A surface that mixes exposed hydrophobic side chains with charges of both signs poses a double problem: a binder must cover the former without leaving the latter buried and unpaired. Such a site, formed largely by loops, lay on a glutaredoxin family protein from Treponema putidum, and the binder was an antibody Fv. All structures and binding outcomes described here were computed rather than measured.

Target sequence: MKFDMDKIRIEVYTMTTCPHCPPVKAYCEDLPCSKVFFDETDPQFEERAKKLGVEWVPVVFVFSDKGERLGKYSSVEELKEAGF

Starting Fv: VH: QVQLQQSDAELVKPGASVKISCKASGYSTTFLWAHWAKQKPEQGLEWIGYIDLESGGSKYNEKFKGKATLTADKSSSTAYMQLNSLTSEDSAVYFCKRFLLPHWGQGTTLTVSS VL: DIQMTQSPASLSVSVGETVTITCRASENVDNDLAWYQQKQGKSPQLLVYAASNLEDGVPSRFSGSGSGTQYSLKINSLQSEDFGSYYCQHNYDGIYTFGGGTRLEIK

The predicted pose of the binder on its target:
């Protein structure tokens, strides 16, 4: 399914020591949508991650402009399959 | 690289208490919740609970309320689990895991023997 | 609470065979499922996270699949070092739920 990039916002969760995180972060950086990146240097990182049920990184959440969670992806491959 | 180090094996008598530890090095303590699990010989893994090292808040599997008490020292990035009123049913390996880390600690073997 | 039913409980196979282990959840777990390998006397080691993603350093003969309530770990061309126990694990709201485990033994 292809998303309307003007009507979504993504949140990207990574850790600076995570070897799988750089490719996902780089891929999302180039996407033409609203985006925010969080890592463990953010003092709110654990609280945000827990509210979303994050147990591992990387993970990308897709939200509608109304805040509805539309998707959750853990790799560049998963993002491509979803139409990103 | 984060390292998890659990305290050494314990041999204790029934009715005693024991306090085991899980120290993380290489990360800030403010984001590393500590989870604990129990594994009896030749049995599966059973979640005990977690503690938030920053706030001291905790959550327990109902089965372990009253048996386990979770505490932490955030300045040393160390989580603790105290097990009370020990019986032979408490003989197990106890593992810790920190939030978002892929690895469990090496385990702490507890033997409760008369 | 979510129940995780893992099968089979044990399996006796030869080197070179292909193995599939399954984990069924009592409700949708939204791919929040991991697979661990545990050798005798050792801690659990992460193999697969988020249902289908291999942890760094895990051989490509391992693969995870599934969605919703049904998940599988597949080991192609089993090697001698693959014998041991395997567990699925789900995380919800800080609560860990483990499958009952699968003991994989040499035939």
């Amino acid at each position: 399914m292809k998303f309307d990039m003007d009507k979504i916002r993504i949140e990207v969760y990574t850790m600076t020591t995570c070897p799988h995180c750089p490719p996902v972060k780089a891929y999302c950086e180039d996407l033409p949508c609203s985006k925010v990146f969080f890592d463990e240097t953010d003092p709110q990182f654990e609280e945000r991650a827990k509210k979303l049920g994050v147990e591992w990184v990387p993970v990308v959440f897709v939200f509608s402009d109304k805040g509805e969670r539309l998707g959750k992806y853990s790799s560049v491959e998963e993002l491509k399959e979803a139409g990103f | 690289q984060v390292q998890l180090q659990q305290s050494d094996a314990e041999l204790v008598k029934p009715g005693a208490s024991v306090k085991i530890s899980c120290k993380a090095s290489g990360y800030s303590t403010t984001f590393l919740w500590a989870h604990w699990a129990k594994q009896k010989p030749e049995q599966g893994l059973e979640w005990i609970g977690y503690i938030d090292l920053e706030s001291g808040g905790s959550k327990y599997n109902e089965k372990f309320k009253g048996k386990a008490t979770l505490t932490a020292d955030k300045s040393s990035s160390t989580a603790y689990m105290q097990l009370n009123s020990l019986t032979s049913e408490d003989s197990a390996v106890y593992f810790c895991k920190r939030f978002l880390l892929p690895h469990w600690g090496q385990g702490t073997t507890l033997t409760v023997s008369s | 609470d979510i129940q995780m039913t893992q099968s089979p409980a044990s399996l006796s196979v030869s080197v070179g065979e292909t193995v599939t282990i399954t984990c069924r959840a009592s409700e949708n777990v939204d791919n929040d499922l991991a697979w661990y390998q545990q050798k005798q006397g050792k801690s659990p080691q992460l193999l697969v996270y988020a249902a289908s993603n291999l942890e760094d350093g895990v051989p490509s003969r391992f693969s995870g699949s599934g969605s919703g309530t049904q998940y599988s770990l597949k080991i192609n061309s089993l090697q001698s070092e693959d014998f041991g126990s395997y567990y699925c694990q789900h995380n919800y709201d800080g609560i860990y739920t483990f499958g009952g485990g699968t003991r994989l033994e040499i035939k």

Numbering runs sequentially along each chain rather than by an antibody scheme. Binder residues are marked heavy or light, and all others belong to the target. Each variant was made from, and compared with, the best design so far, called the reference.

Against the starting reference, light Asn31Pro was predicted to be far worse. This CDR-L1 asparagine had no steady target contact, yet the variant could not be placed reliably on the target. Proline may have distorted the loop between light Asp30 and light Asp32, which formed salt bridges with Arg69 and Lys72, respectively.

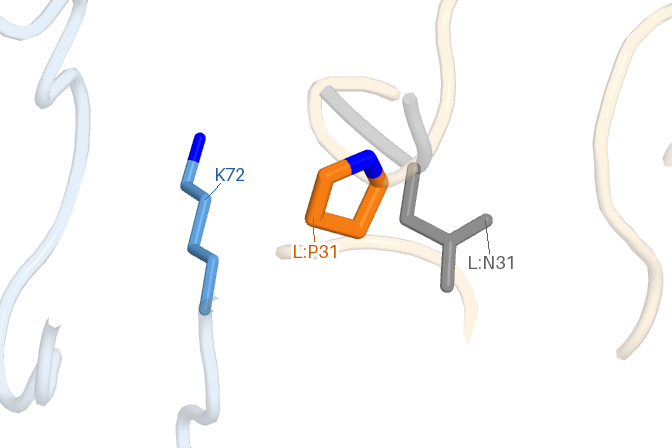
Light Asn31Pro near target Lys72, with the old side chain gray, the new one orange and target residues blue. Only one of the repeated predictions is pictured each time, with dashes for its possible hydrogen bonds; the description keeps to bonds found in a majority of the models.

With light Asp32Tyr applied, predicted binding was greatly reduced. The aspartate had paired with Lys72, and the variant had no dependable binding geometry. A bulky, neutral ring was probably a poor substitute for a carboxylate facing a lysine.

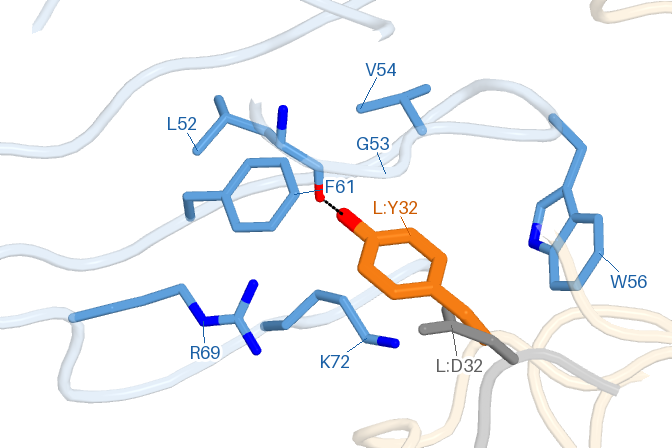
Light Asp32Tyr with target residues including Trp56, Arg69 and Lys72.

The calculations estimated that light Tyr49Phe left binding about unchanged. This framework tyrosine lay against His20 and Trp56. Phenylalanine kept both contacts and reached Pro58, while light Asp30 gained a salt bridge to Lys72. The hydroxyl appeared dispensable, but the reference stayed.

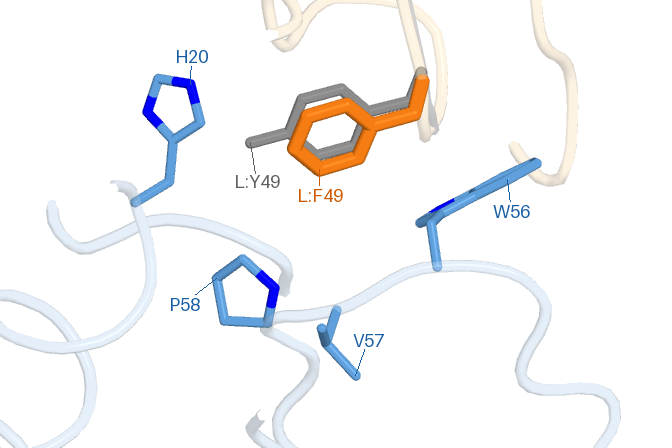
Light Tyr49Phe with target His20, Trp56, Val57 and Pro58.

Once light Asn53Ile was introduced, the Fv became a weaker binder in the model. The CDR-L2 amide had hydrogen-bonded to Glu78, which an isoleucine side chain cannot do. The variant's placement was uncertain, but this helical glutamate seemed to favor a polar neighbor.

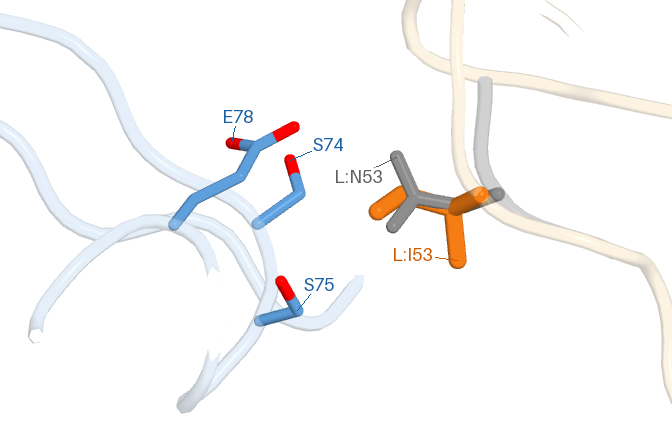
Light Asn53Ile with target Ser74, Ser75 and Glu78.

Light Asp30Tyr + light Asn31Ser sharply weakened predicted binding, and no reliable complex emerged. Removing the carboxylate that paired with Arg69 was a plausible cause, although the serine's share could not be separated.

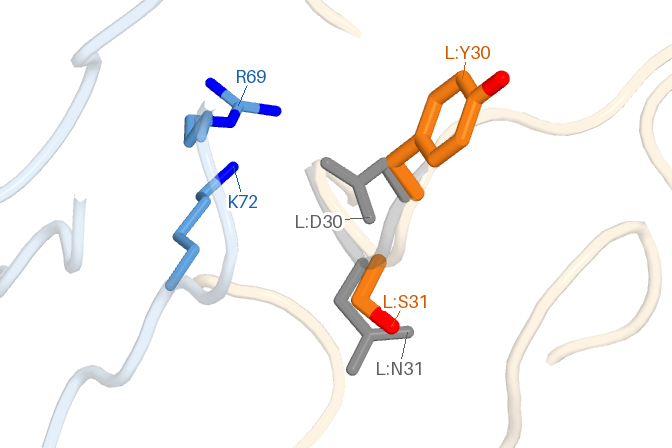
Light Asp30Tyr + light Asn31Ser, laid onto the earlier design's pose, with target Arg69 and Lys72.

Relative to the reference, light Tyr49Trp was computed to be worse. Its orientation on the target was unresolved. Since phenylalanine had been tolerated, the broader indole may have fitted poorly beside His20 and Trp56.

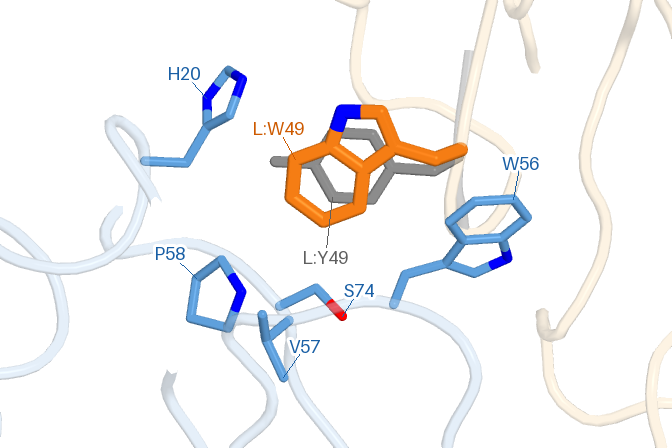
Light Tyr49Trp with target residues including His20, Trp56 and Pro58.

With heavy Leu32Lys + light Tyr96Lys, expected binding fell steeply. The CDR-H1 leucine had hydrogen-bonded to Glu46 through its backbone, and the CDR-L3 tyrosine had both hydrogen-bonded to Glu55 and rested against it. Lysines might seem to suit these glutamates, but no convincing complex formed. Loss of the tyrosine's fit may have outweighed any attraction, though neither mutation was tested alone.

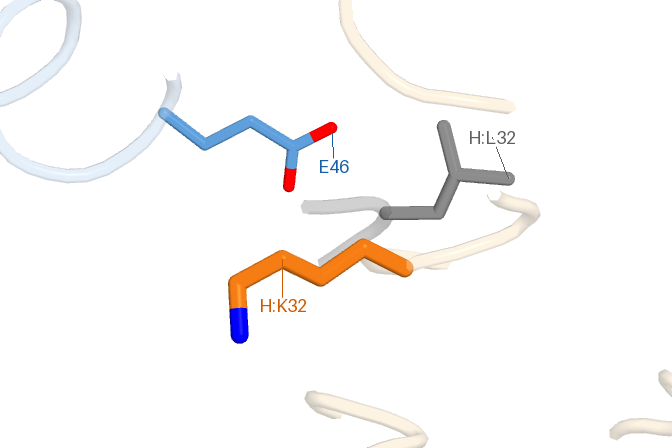
Heavy Leu32Lys with target Glu46.

The model estimated that heavy Phe99Trp boosted binding greatly. In CDR-H3, phenylalanine had packed against Glu46, Ala49 and Val54. Tryptophan kept the Glu46 and Ala49 contacts, reached Glu55 and hydrogen-bonded to the Val54 backbone, suggesting that the indole supplied both a larger surface and a well-placed NH. Elsewhere, light Asp30 paired with Lys72, light Asn53 bonded to Ser75 and light Glu55 to target His20, while heavy Leu32 lost its backbone bond. This variant became the reference.

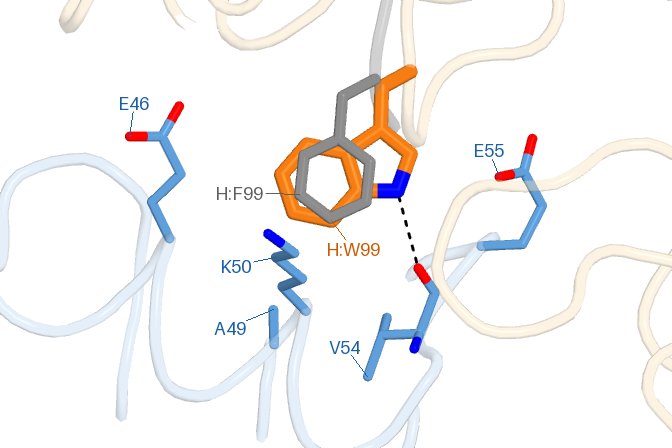
Heavy Phe99Trp with target Glu46, Ala49, Lys50, Val54 and Glu55.

After heavy Trp99Leu, the Fv was predicted to be a far weaker binder, with no settled position on the target. Leucine offered neither the NH for Val54 nor the flat face shared by phenylalanine and tryptophan. Hydrophobicity alone was apparently insufficient here.

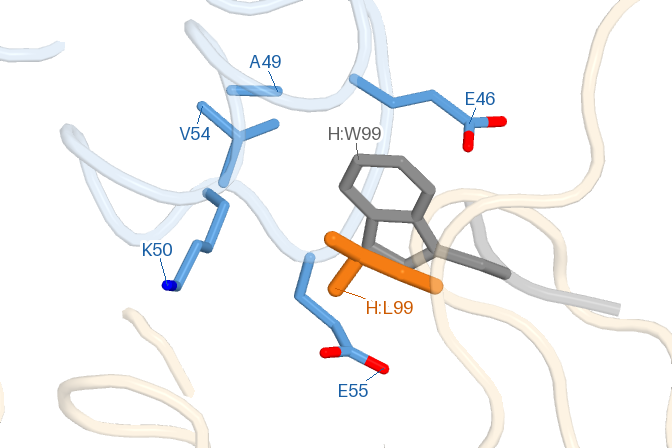
Heavy Trp99Leu with target Glu46, Ala49, Lys50, Val54 and Glu55.

Heavy Leu100Asn severely weakened computed binding. This CDR-H3 leucine had nestled among Met15, Phe45, Val54, Glu55 and Trp56, and the variant could not be positioned with confidence. Asparagine is similar in size, so the likely penalty was burying an amide in a mostly nonpolar pocket.

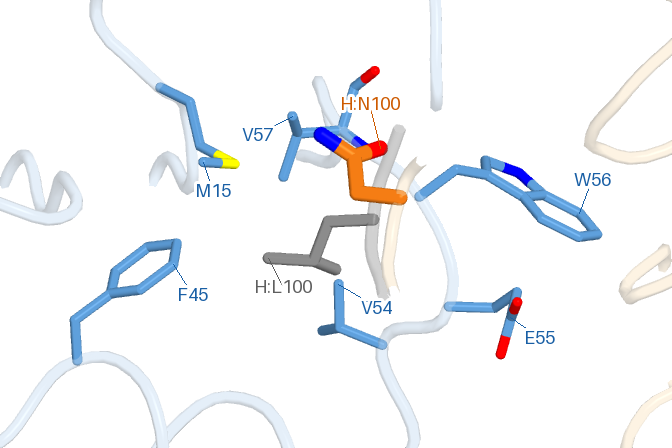
Heavy Leu100Asn with target residues including Met15, Phe45, Val54 and Trp56.

Compared with the reference, light Gly94Leu was predicted to be better. Glycine had made no steady contact, whereas leucine extended from CDR-L3 to Lys50, Gly53 and Glu55, presumably covering unused surface. Heavy Thr30, heavy Phe31 and light Leu46 also gained packing against Glu40, Met15 and Trp56, respectively. Although light Asn53, light Glu55 and light Asn91 each lost a hydrogen bond, the variant became the reference.

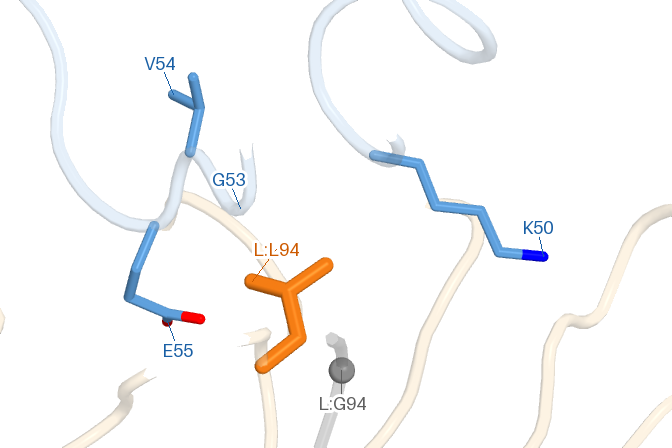
Light Gly94Leu with target Lys50, Gly53, Val54 and Glu55.

With light Tyr49Asn + light Leu94Val applied, modelled binding was much reduced. The asparagine still touched Trp56 but no longer His20, the valine lost steady contact with the target, and light Asn53 lost its bond to Glu78. Both replacements appeared too short, but the loss could not be divided between them.

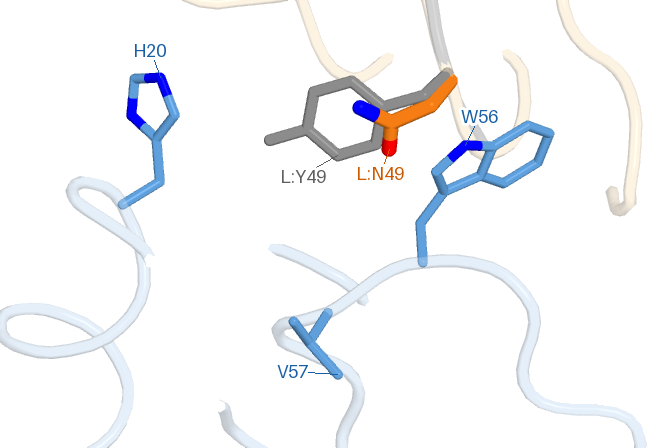
Light Tyr49Asn with target His20, Trp56 and Val57.

By calculation, light Tyr49Arg did not appreciably change binding. Arginine lay against both His20 and Trp56 and hydrogen-bonded to the histidine, while heavy Thr30 lost contact with Glu40. Its long chain and flat guanidinium group could apparently stand in for a ring. Tyrosine was retained.

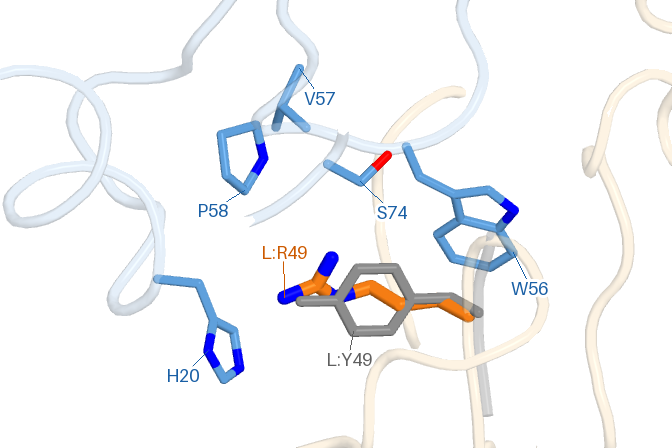
Light Tyr49Arg with target residues including His20, Trp56 and Pro58.

Once light Asn91Ser + light Asp93Ser were introduced, the Fv became a tighter predicted binder, and the new reference. In CDR-L3, light Ser91 kept the asparagine's contact with Glu55 but not with Trp56, which light Ala50 now touched. Light Ser93, like the aspartate, only grazed Gly53. These contacts did not clearly explain the gain, and neither mutation could be credited alone.

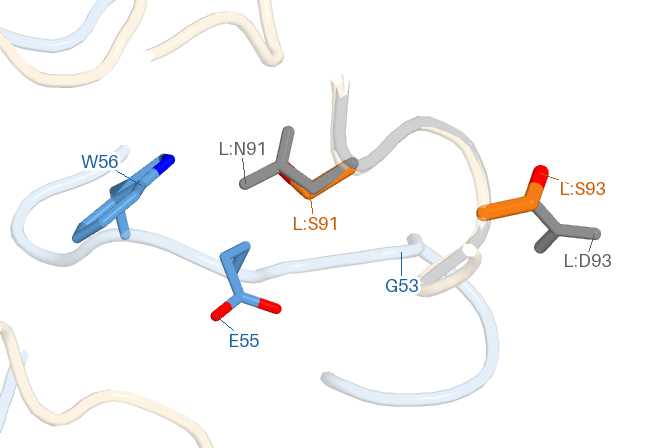
Light Asn91Ser + light Asp93Ser with target Gly53, Glu55 and Trp56.

Heavy Leu32Pro + light Ser91Tyr weakened predicted binding. Proline pressed more closely on Glu46, and tyrosine reached Trp56 as well as Glu55. Other contacts appeared, including a salt bridge from heavy Asp52 to Lys50, but heavy Trp33 lost a hydrogen bond to Glu46, and light Ala34 and light Ala50 lost Trp56. Either mutation may have displaced its neighbors.

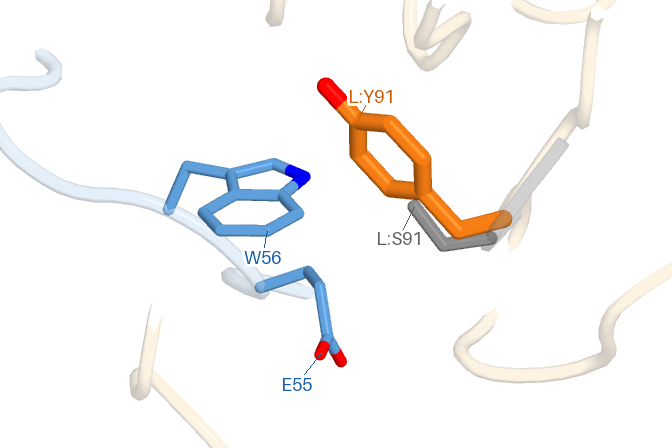
Light Ser91Tyr with target Glu55 and Trp56.

Against the reference, light Ser93Lys was computed to be equivalent and was not kept. Lysine, too, merely brushed Gly53, suggesting a peripheral position. Light Ala50 lost its Trp56 contact without evident cost.

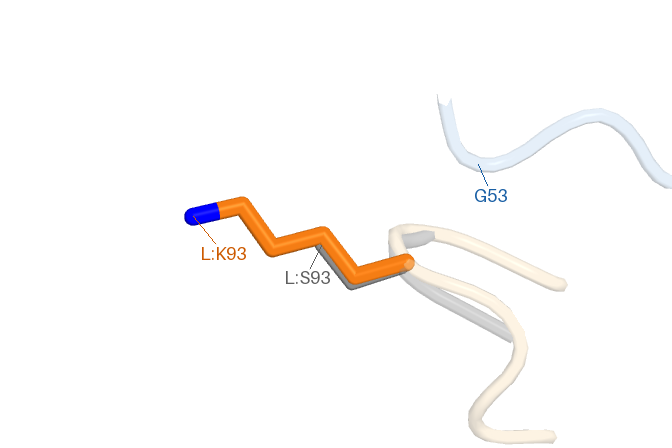
Light Ser93Lys with target Gly53.

With heavy Trp33Leu + light Glu55Gln, predicted binding was maintained. The CDR-H1 tryptophan had bonded to Glu46 and lain against Lys50, whereas leucine scarcely reached the lysine. The CDR-L2 glutamine, like the glutamate, only skimmed His20. Heavy Thr30 and light Ala50 lost packing, but heavy Asp52 paired with Lys50, perhaps compensating. The reference stayed.

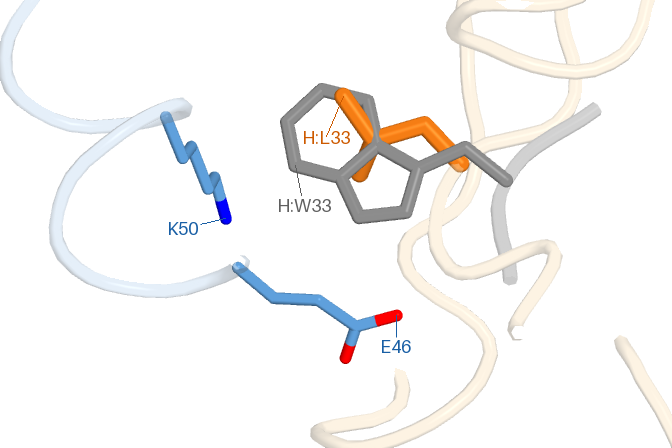
Heavy Trp33Leu with target Glu46 and Lys50.

The model estimated that heavy Trp33Leu alone also left binding about unchanged. Leucine packed against Lys50 without bonding to Glu46, light Ala50 lost Trp56, and the heavy Asp52 salt bridge reappeared. One polar interaction seemed to have been traded for another, and tryptophan was kept.

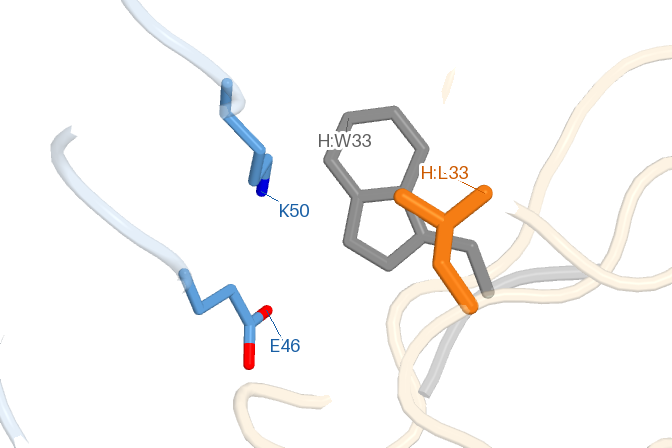
Heavy Trp33Leu alone with target Glu46 and Lys50.

The best design overall carried heavy Phe99Trp + light Asn91Ser + light Asp93Ser + light Gly94Leu. It was predicted to bind far better than the starting Fv, with a confidently modelled interface.

Final Fv: VH: QVQLQQSDAELVKPGASVKISCKASGYSTTFLWAHWAKQKPEQGLEWIGYIDLESGGSKYNEKFKGKATLTADKSSSTAYMQLNSLTSEDSAVYFCKRWLLPHWGQGTTLTVSS VL: DIQMTQSPASLSVSVGETVTITCRASENVDNDLAWYQQKQGKSPQLLVYAASNLEDGVPSRFSGSGSGTQYSLKINSLQSEDFGSYYCQHSYSLIYTFGGGTRLEIK

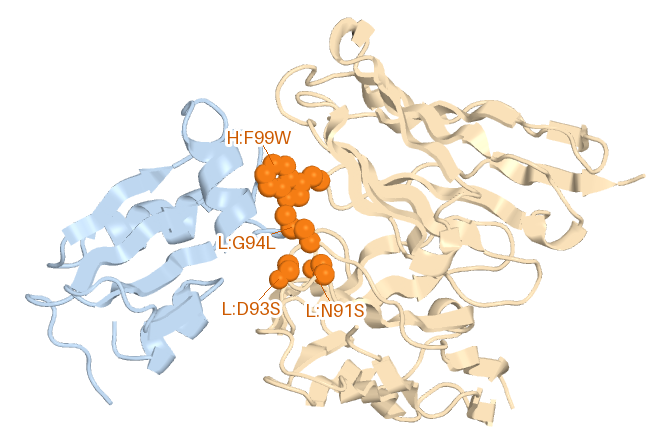
The whole final complex, with the target pale blue, the binder pale orange and side chains that differ from the start as orange spheres.

The predictions favored an interface anchored by CDR-H3, with tryptophan at heavy 99 bonding to the Val54 backbone and nonpolar leucine at heavy 100 against Met15 and Phe45. Around target Glu55, they favored leucine at light 94 and retained the heavy Lys97 salt bridge and light Tyr96 hydrogen bond. Serines at light 91 and 93 helped as a pair, although light 93 also accepted lysine, much as heavy 33 accepted leucine. Light 49 suited a side chain spanning His20 and Trp56, whether tyrosine, phenylalanine or arginine, but not tryptophan. At the edge, the predictions favored keeping aspartates at light 30 and 32 opposite Arg69 and Lys72, and a polar group at light 53 opposite Glu78. They argued against proline at light 31, smaller side chains at heavy 99, polarity in the heavy 100 pocket, and adding lysines simply because glutamates lay nearby.